Scientist: The target is a DUF6894 domain-containing protein from Methylobacterium: MLRYFFDVHDSGPQFDDTGTELAGPDEAYAKAKSLLPDIASELIPTGGDQRMFMVLVRDENGHAVYSATLAFAGQRLQR

The starting binder is an antibody Fv: VH: QVQLVESGAEVKKPGSSVKVSCKASGGTSSLYTDSWVRQAPGRGLEWMGRFFPNLGTPNYAQNFPGRVTITADKSTSTVYMELRSLTSDDTAVYYCARINLVTSIDVWGQGTMVTVSS VL: AIRMTQSPSTLSASVGDRVTITCRASQTVDDMLAWYQQKPGKAPKLLIYDATSLDSGVPSRFSGSGSGTEFTLTISSLQPDDFATYYCQQRYYGAPYTFGQGTRLEIK

Folding the sequences together gives this model.
């Protein structure tokens, strides 16, 4: 088991100080990807037309090993 | 390990409101949701709403239209649930629960008994 | 909201029995399902998360299975400590985290 830290960047960084023990990097990448839909389902319906958020995975040595970003841009069309 | 400690039991009159607190202590993660769940005596668990702290916007069950407000104070690591316009049907134990979004594991507060009687 | 229906509502069994409790969702919740045990006067205790994963310290006689809309909790050899009420809960993206109505497991 290795420890990974999942930082969320939305309107600013939210650092993960505790971390989570996972079997290895592939599980950490999968968890980062699964977090984005969960965050998006809360943020996009209640927010403005532009939103960007990122999950950054750090290993126990403090090195960033994965990042996943989701961006939303809606536009009202003139009629 | 995160521990959740709720405020003490309350006795309320119909038509009033109650505000239950839930203080977190121990290790923390930035990726969690806090839910409020109630249980009337002899009844099942009823989810009331959740708060995603990085959003600042809660999501509420439809069974409580306009009656529930969930707020948080990050400086004290405390989440609050306020239920307004109380009736005797609101007599229940009120739990807070924190779900770690990475692990899907949760922890629960000890519960707060709220009794609504005239 | 996603409705969760448990069956049976009450189950009578003896120590050593194998018991199965089912939970059905009104729409897919993928594997985002938890099982809880609750004893009178206590907060619910997590048993299973993500449909099949045991929480730390939960005895291996407990197991979860299923995905999508149908899920089961199985206790392979019932112990005296297992007589309690059991709840499923779905945690699907963006949805309210609704519970099943509960299954009371009683001594026969």
């Amino acid at each position: 088991m290795l420890r990974y830290f999942f930082d969320v960047h939305d309107s600013g960084p939210q650092f993960d100080d505790t971390g989570t023990e996972l079997a290895g990097p592939d599980e950490a990448y999968a968890k980062a990807k699964s977090l984005l839909p969960d965050i998006a389902s809360e943020l996009i319906p209640t927010g403005g037309d532009q939103r960007m958020f990122m999950v950054l995975v750090r290993d126990e040595n403090g090195h960033a090993v994965y990042s996943a970003t989701l961006a939303f841009a809606g536009q009202r069309l003139q009629r | 390990q995160v521990q959740l400690v709720e405020s003490g039991a309350e006795v309320k009159k119909p038509g009033s409101s109650v505000k239950v607190s839930c203080k977190a202590s121990g290790g923390t993660s930035s990726l969690y949701t806090d839910s409020w769940v109630r249980q009337a005596p002899g009844r099942g668990l009823e989810w009331m709403g959740r708060f995603f702290p990085n959003l600042g916007t809660p999501n509420y069950a439809q069974n409580f239209p306009g009656r529930v407000t969930i707020t948080a104070d990050k400086s004290t690591s405390t989440v609050y649930m306020e239920l307004r316009s109380l009736t005797s049907d609101d007599t229940a134990v009120y739990y807070c629960a924190r779900i770690n979004l990475v692990t899907s594991i949760d922890v629960w507060g000890q519960g707060t008994m709220v009794t609504v009687s005239s | 909201a996603i409705r969760m229906t448990q069956s049976p509502s009450t189950l009578s069994a003896s120590v050593g029995d194998r018991v199965t409790i089912t939970c059905r969702a009104s729409q897919t919740v993928d594997d985002m399902l938890a099982w809880y045990q609750q004893k009178p006067g206590k907060a619910p205790k997590l048993l299973i998360y993500d449909a099949t994963s045991l929480d730390s310290g939960v005895p291996s006689r407990f197991s979860g299975s299923g995905s999508g809309t149908e899920f089961t909790l199985t206790i392979s050899s019932l112990q005296p400590d297992d007589f309690a009420t059991y709840y499923c809960q779905q945690r699907y993206y963006g949805a309210p985290y609704t519970f099943g109505q509960g299954t009371r497991l009683e001594i026969k």

What is the site like?

Colleague: Hydrophobic target residues lie on strands (F6, V8) and helices (L35, I39, L43), alongside helical S41 and E42 and a loop spanning Q14 to T18. All structures and effects on binding here are computed, not measured. Antibody residues carry H: or L: for heavy or light chain, target residues have no prefix, and numbering is sequential along each chain.

Scientist: Does G to R at position H:27, with Y to I at L:93 and G to N at L:94, give better affinity?

Colleague: No, poorer predicted affinity. Neither this candidate nor the start has a reliable pose, so contacts cannot explain these CDR-H1 and CDR-L3 changes.

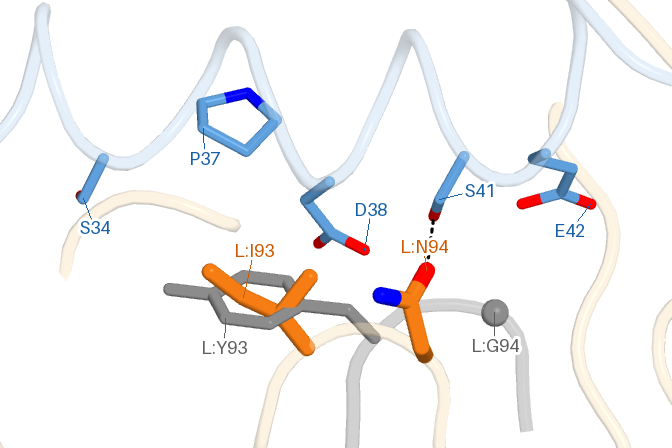
Y to I at L:93 and G to N at L:94, with old side chains gray, new ones orange, and target P37, D38 and S41 blue. Throughout, dashed lines are the polar contacts of just the one model drawn; the description keeps to bonds found in a majority of the models.

Scientist: Would L to Y at position H:31 plus L to I at H:55 improve our hit?

Colleague: No, a predicted setback. CDR-H1 gains an aromatic ring and CDR-H2 a differently branched side chain, but their placement is uncertain.

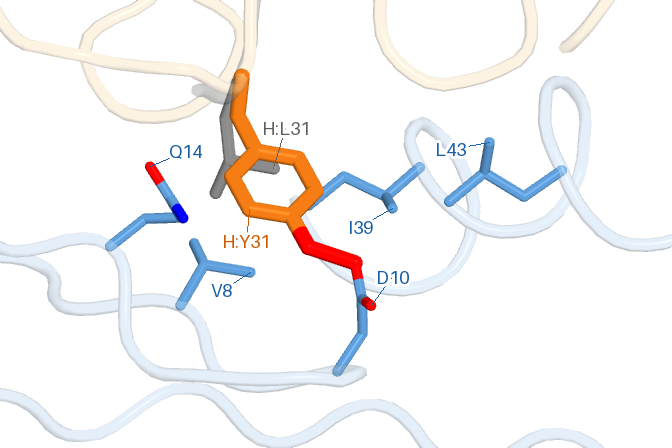
L to Y at H:31 near target V8, Q14 and I39, with the old binder overlaid on the new pose.

Scientist: Would R to S at position H:50 compromise the binder's hold?

Colleague: Yes, that is the prediction. CDR-H2 loses a positive charge that might suit this acidic target, though no dependable pose confirms that.

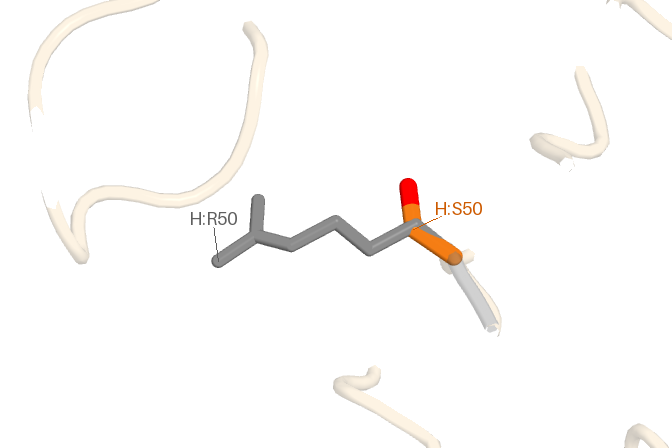
R to S at H:50, with the old binder overlaid on the new pose.

Scientist: Can T to S at position H:28, L to I at H:55 and G to R at L:94 out-bind the start?

Colleague: No, the candidate is predicted to fall short. Its orientation is unresolved, and no single change can be blamed.

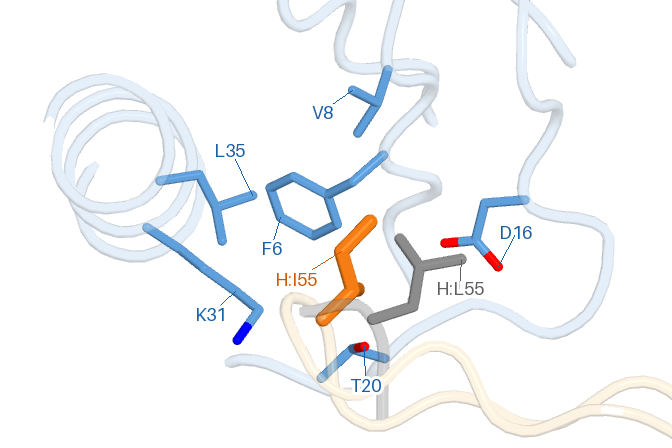
L to I at H:55 near target F6, V8 and L35, with the old binder overlaid on the new pose.

Scientist: Does V to T at position H:102 give better affinity?

Colleague: No, poorer computed affinity. A hydroxyl replaces a methyl in CDR-H3, perhaps costing hydrophobic contact, but the pose remains doubtful.

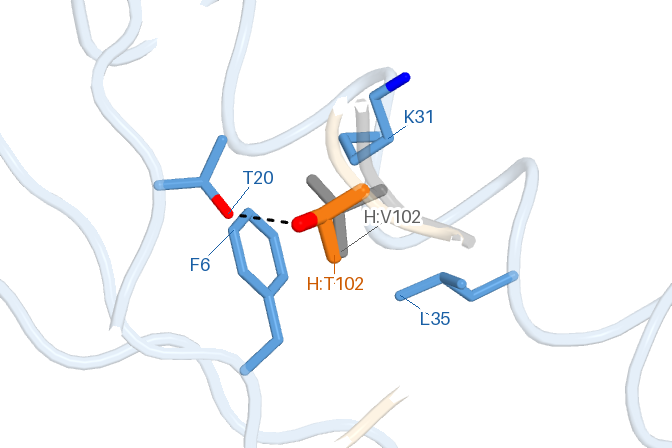
V to T at H:102 beside target F6, T20, K31 and L35.

Scientist: Would F to N at position H:52 improve our hit?

Colleague: Yes, a predicted improvement, and it becomes the working design. A credible pose now appears, although H:N52 makes no consistent target contact. Removing the bulky ring may let CDR-H2 settle against the target.

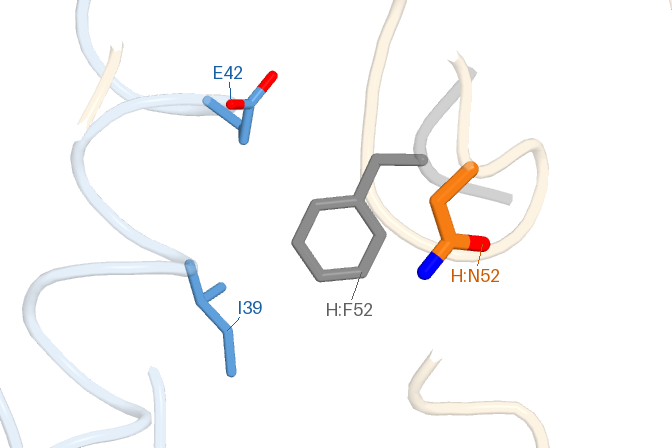
F to N at H:52 near target I39 and E42.

Scientist: Would L to V at position H:55 with M to K at L:32 compromise the hold?

Colleague: Yes, the modelled hold weakens. H:L55 grazes V8, Q14, I39 and L43, while L:M32 has no lasting contact. The candidate loses its reliable pose, leaving the cause open.

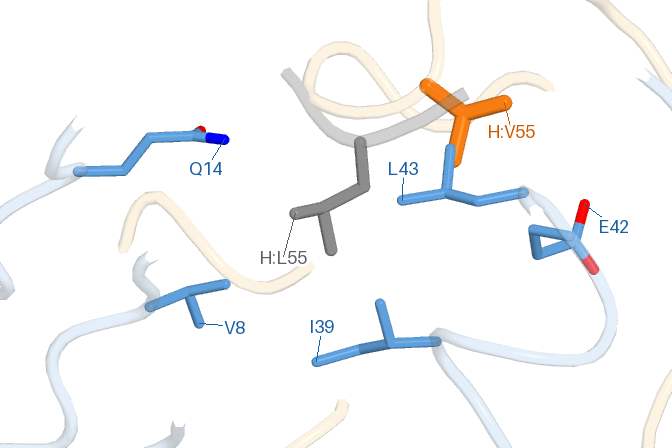
L to V at H:55, overlaid on the earlier pose near target I39 and L43.

Scientist: Can S to F at position H:30, P to Y at H:53 and N to V at H:54 out-bind the working design?

Colleague: Yes, as predicted they can, and all three carry forward. Where serine only brushes Q14, H:F30 rests against V8, Q14, F15 and D16. H:V54 keeps the backbone hydrogen bond to Q14 and adds packing against V8 and I39, while H:Y53 just reaches Q14. H:L31 shifts from F6 and V8 to D16, and H:L55 settles against E42 and L43. Better hydrophobic coverage plausibly helps, though this candidate cannot apportion credit.

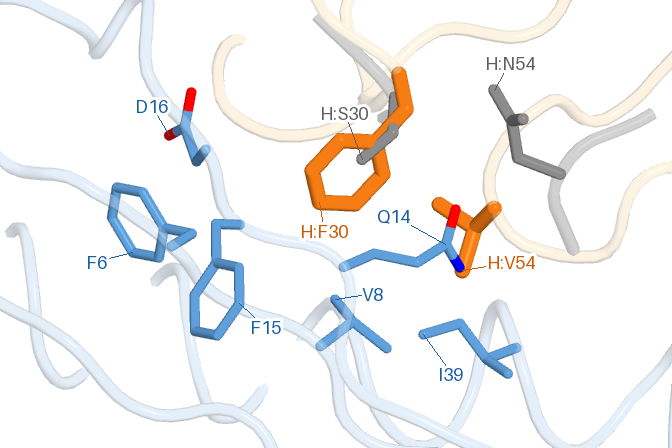
S to F at H:30 and N to V at H:54 beside target V8, Q14, F15 and I39.

Scientist: Does reverting F to S at position H:30 give better affinity?

Colleague: No, far poorer predicted affinity. Serine retains only Q14 as a partner. H:V54 also loses its hydrogen bond, and H:V102 its contact with L22, suggesting that the ring steadies the wider interface.

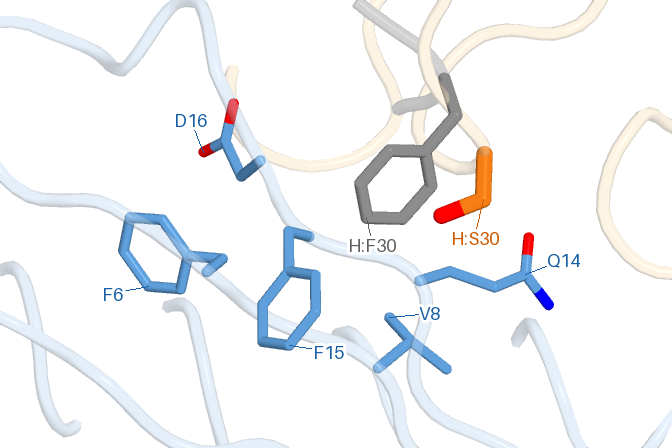
F to S at H:30 beside target V8, Q14, F15 and D16.

Scientist: Would S to R at position H:29 improve our hit?

Colleague: No, a large predicted setback. H:S29 skims D16 and T18, and with arginine the pose becomes uncertain. Its bulk may outweigh any attraction to the acidic loop.

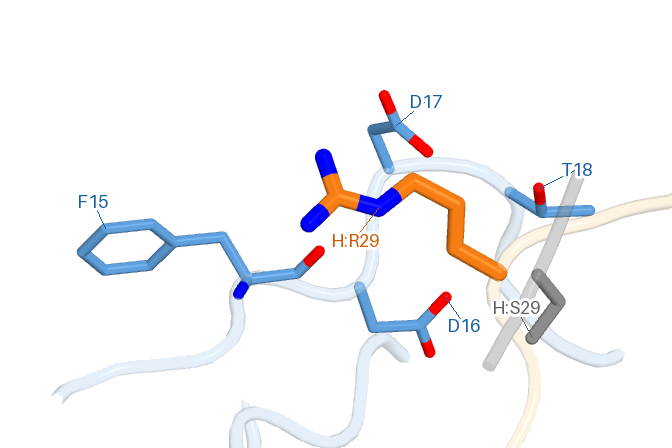
S to R at H:29, overlaid on the earlier pose near target D16 and T18.

Scientist: Would L to V at position H:55 with A to S at L:95 compromise the hold?

Colleague: Unlikely; the hold is expected to tighten, and both are kept. Valine preserves leucine's packing against I39, E42 and L43. H:N52 now meets E42, while H:V102 leaves L22. Neither residue at L:95 steadily touches the target. The shorter H:55 side chain may fit this remodelled loop better, but its effect is not isolated.

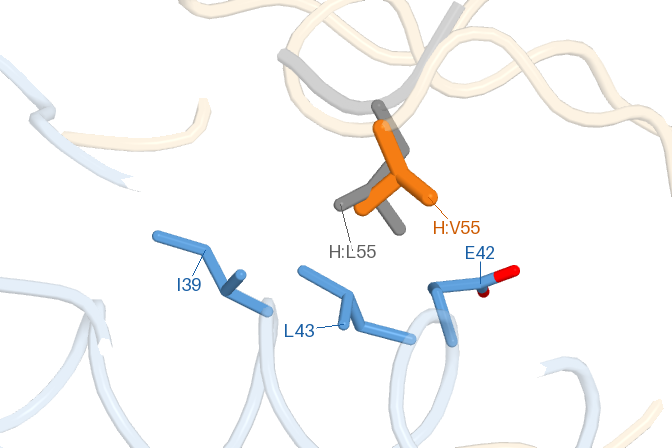
L to V at H:55 beside target I39, E42 and L43.

Scientist: Can S to A at position H:29, V to T at H:54 and N to E at H:59 out-bind the working design?

Colleague: No, predicted binding falls far short, with no trustworthy pose. Alanine removes a hydroxyl near D16 and T18, threonine brings polarity to V8 and I39, and glutamate could repel E42, which H:N59 brushes. Any of these might contribute.

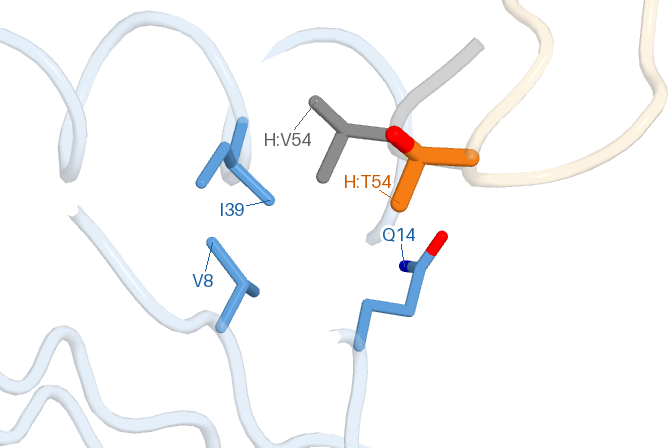
V to T at H:54, overlaid on the earlier pose near target V8, Q14 and I39.

Scientist: Does N to D at position H:100 give better affinity?

Colleague: Yes, better predicted affinity, so it joins the working design. Neither side chain at this CDR-H3 position consistently reaches the target, so contacts do not explain the gain.

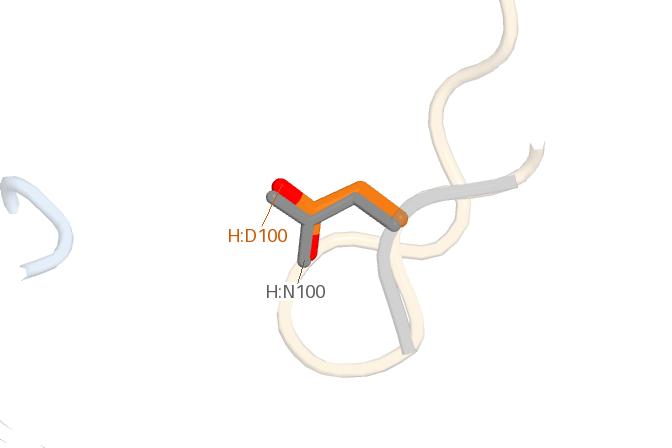
N to D at H:100, with no target residue close enough to draw.

Scientist: Would P to A at position H:58 improve our hit?

Colleague: No, it is computed to be a lateral change, and proline stays. Neither residue steadily engages the target, which may explain the tolerance.

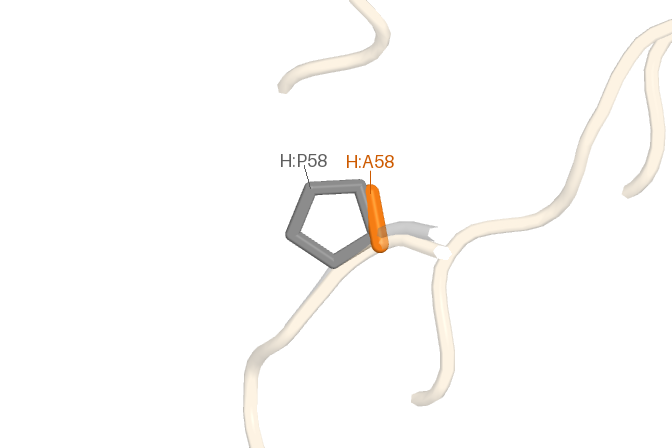
P to A at H:58, with no target residue close enough to draw.

Scientist: Would F to N at position H:30 compromise the hold?

Colleague: Yes, a weaker hold is predicted. Asparagine hydrogen-bonds to Q14 but gives up the ring's packing across V8 and the loop. The polar bond apparently cannot replace that broad surface.

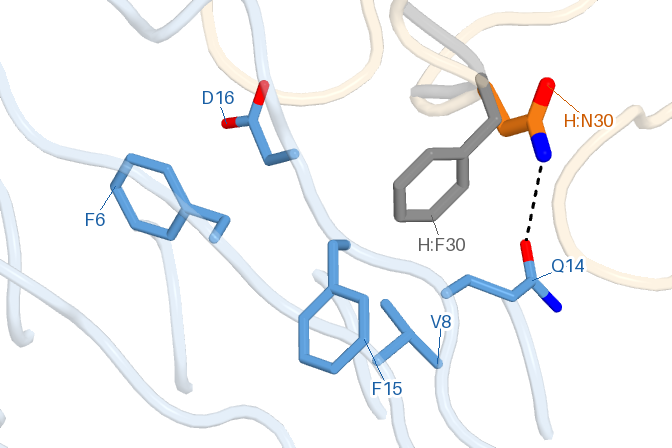
F to N at H:30 beside target V8, Q14, F15 and D16.

Scientist: Can N to R at position H:59, I to L at H:99 and M to K at L:32 out-bind the working design?

Colleague: No, it is a predicted tie, and none is kept. H:R59 replaces a glancing contact with a salt bridge to E42 and a hydrogen bond to the S41 backbone. The other positions lack steady contacts before and after. The cost of desolvating arginine, or the accompanying changes, might cancel any gain.

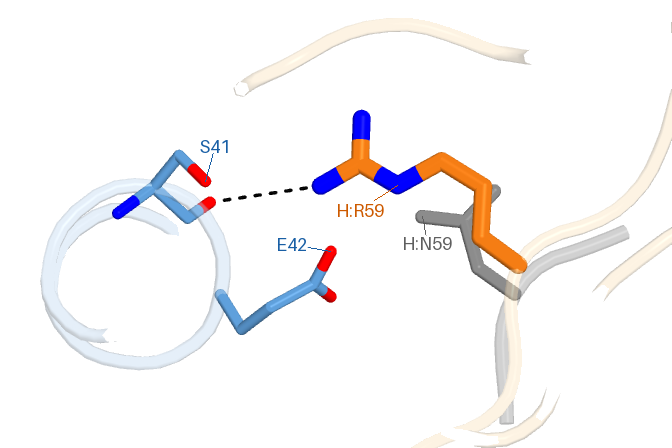
N to R at H:59 beside target S41 and E42.

Scientist: Which design is best overall?

Colleague: The working design, predicted to bind far better than the start. It carries H:F30, H:N52, H:Y53, H:V54, H:V55, H:D100 and L:S95: VH: QVQLVESGAEVKKPGSSVKVSCKASGGTSFLYTDSWVRQAPGRGLEWMGRFNYVVGTPNYAQNFPGRVTITADKSTSTVYMELRSLTSDDTAVYYCARIDLVTSIDVWGQGTMVTVSS VL: AIRMTQSPSTLSASVGDRVTITCRASQTVDDMLAWYQQKPGKAPKLLIYDATSLDSGVPSRFSGSGSGTEFTLTISSLQPDDFATYYCQQRYYGSPYTFGQGTRLEIK

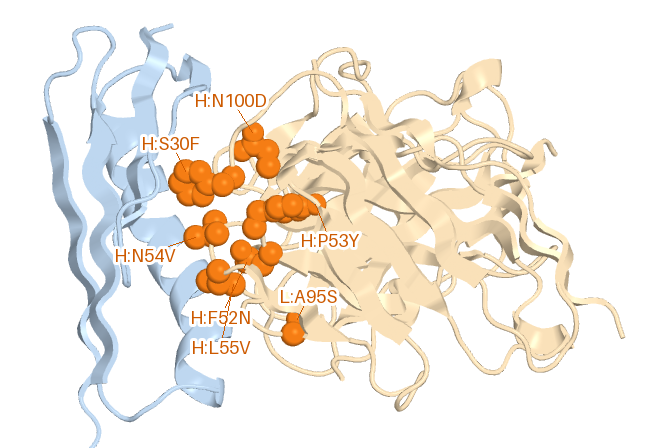
The final complex, with target pale blue, binder pale orange and side chains differing from the start as orange spheres.

Scientist: What does this target want from a binder?

Colleague: The predictions favor a hydrophobic centre with polar edges. The clearest preference is for phenylalanine at H:30, spanning V8 and Q14 to D16. Compact nonpolar H:V54 and H:V55 cover V8, I39 and L43, H:L31 meets D16 and L35, and H:V102 sits against F6, T20 and K31.

Around them, H:R50 forms a salt bridge with E42, beside H:52, where asparagine is favored over phenylalanine. L:Y93 lies against P37 and D38, and backbone hydrogen bonds link H:V54 to Q14, H:V102 to K31 and L:G94 to S41. Aspartate is preferred at H:100 for reasons the contacts leave unclear.

The predictions discourage small polar residues at H:30, arginine at H:29, serine at H:50 and threonine at H:102. Polarity at H:54 and negative charge at H:59 are suspect too, though that evidence comes only from combined changes.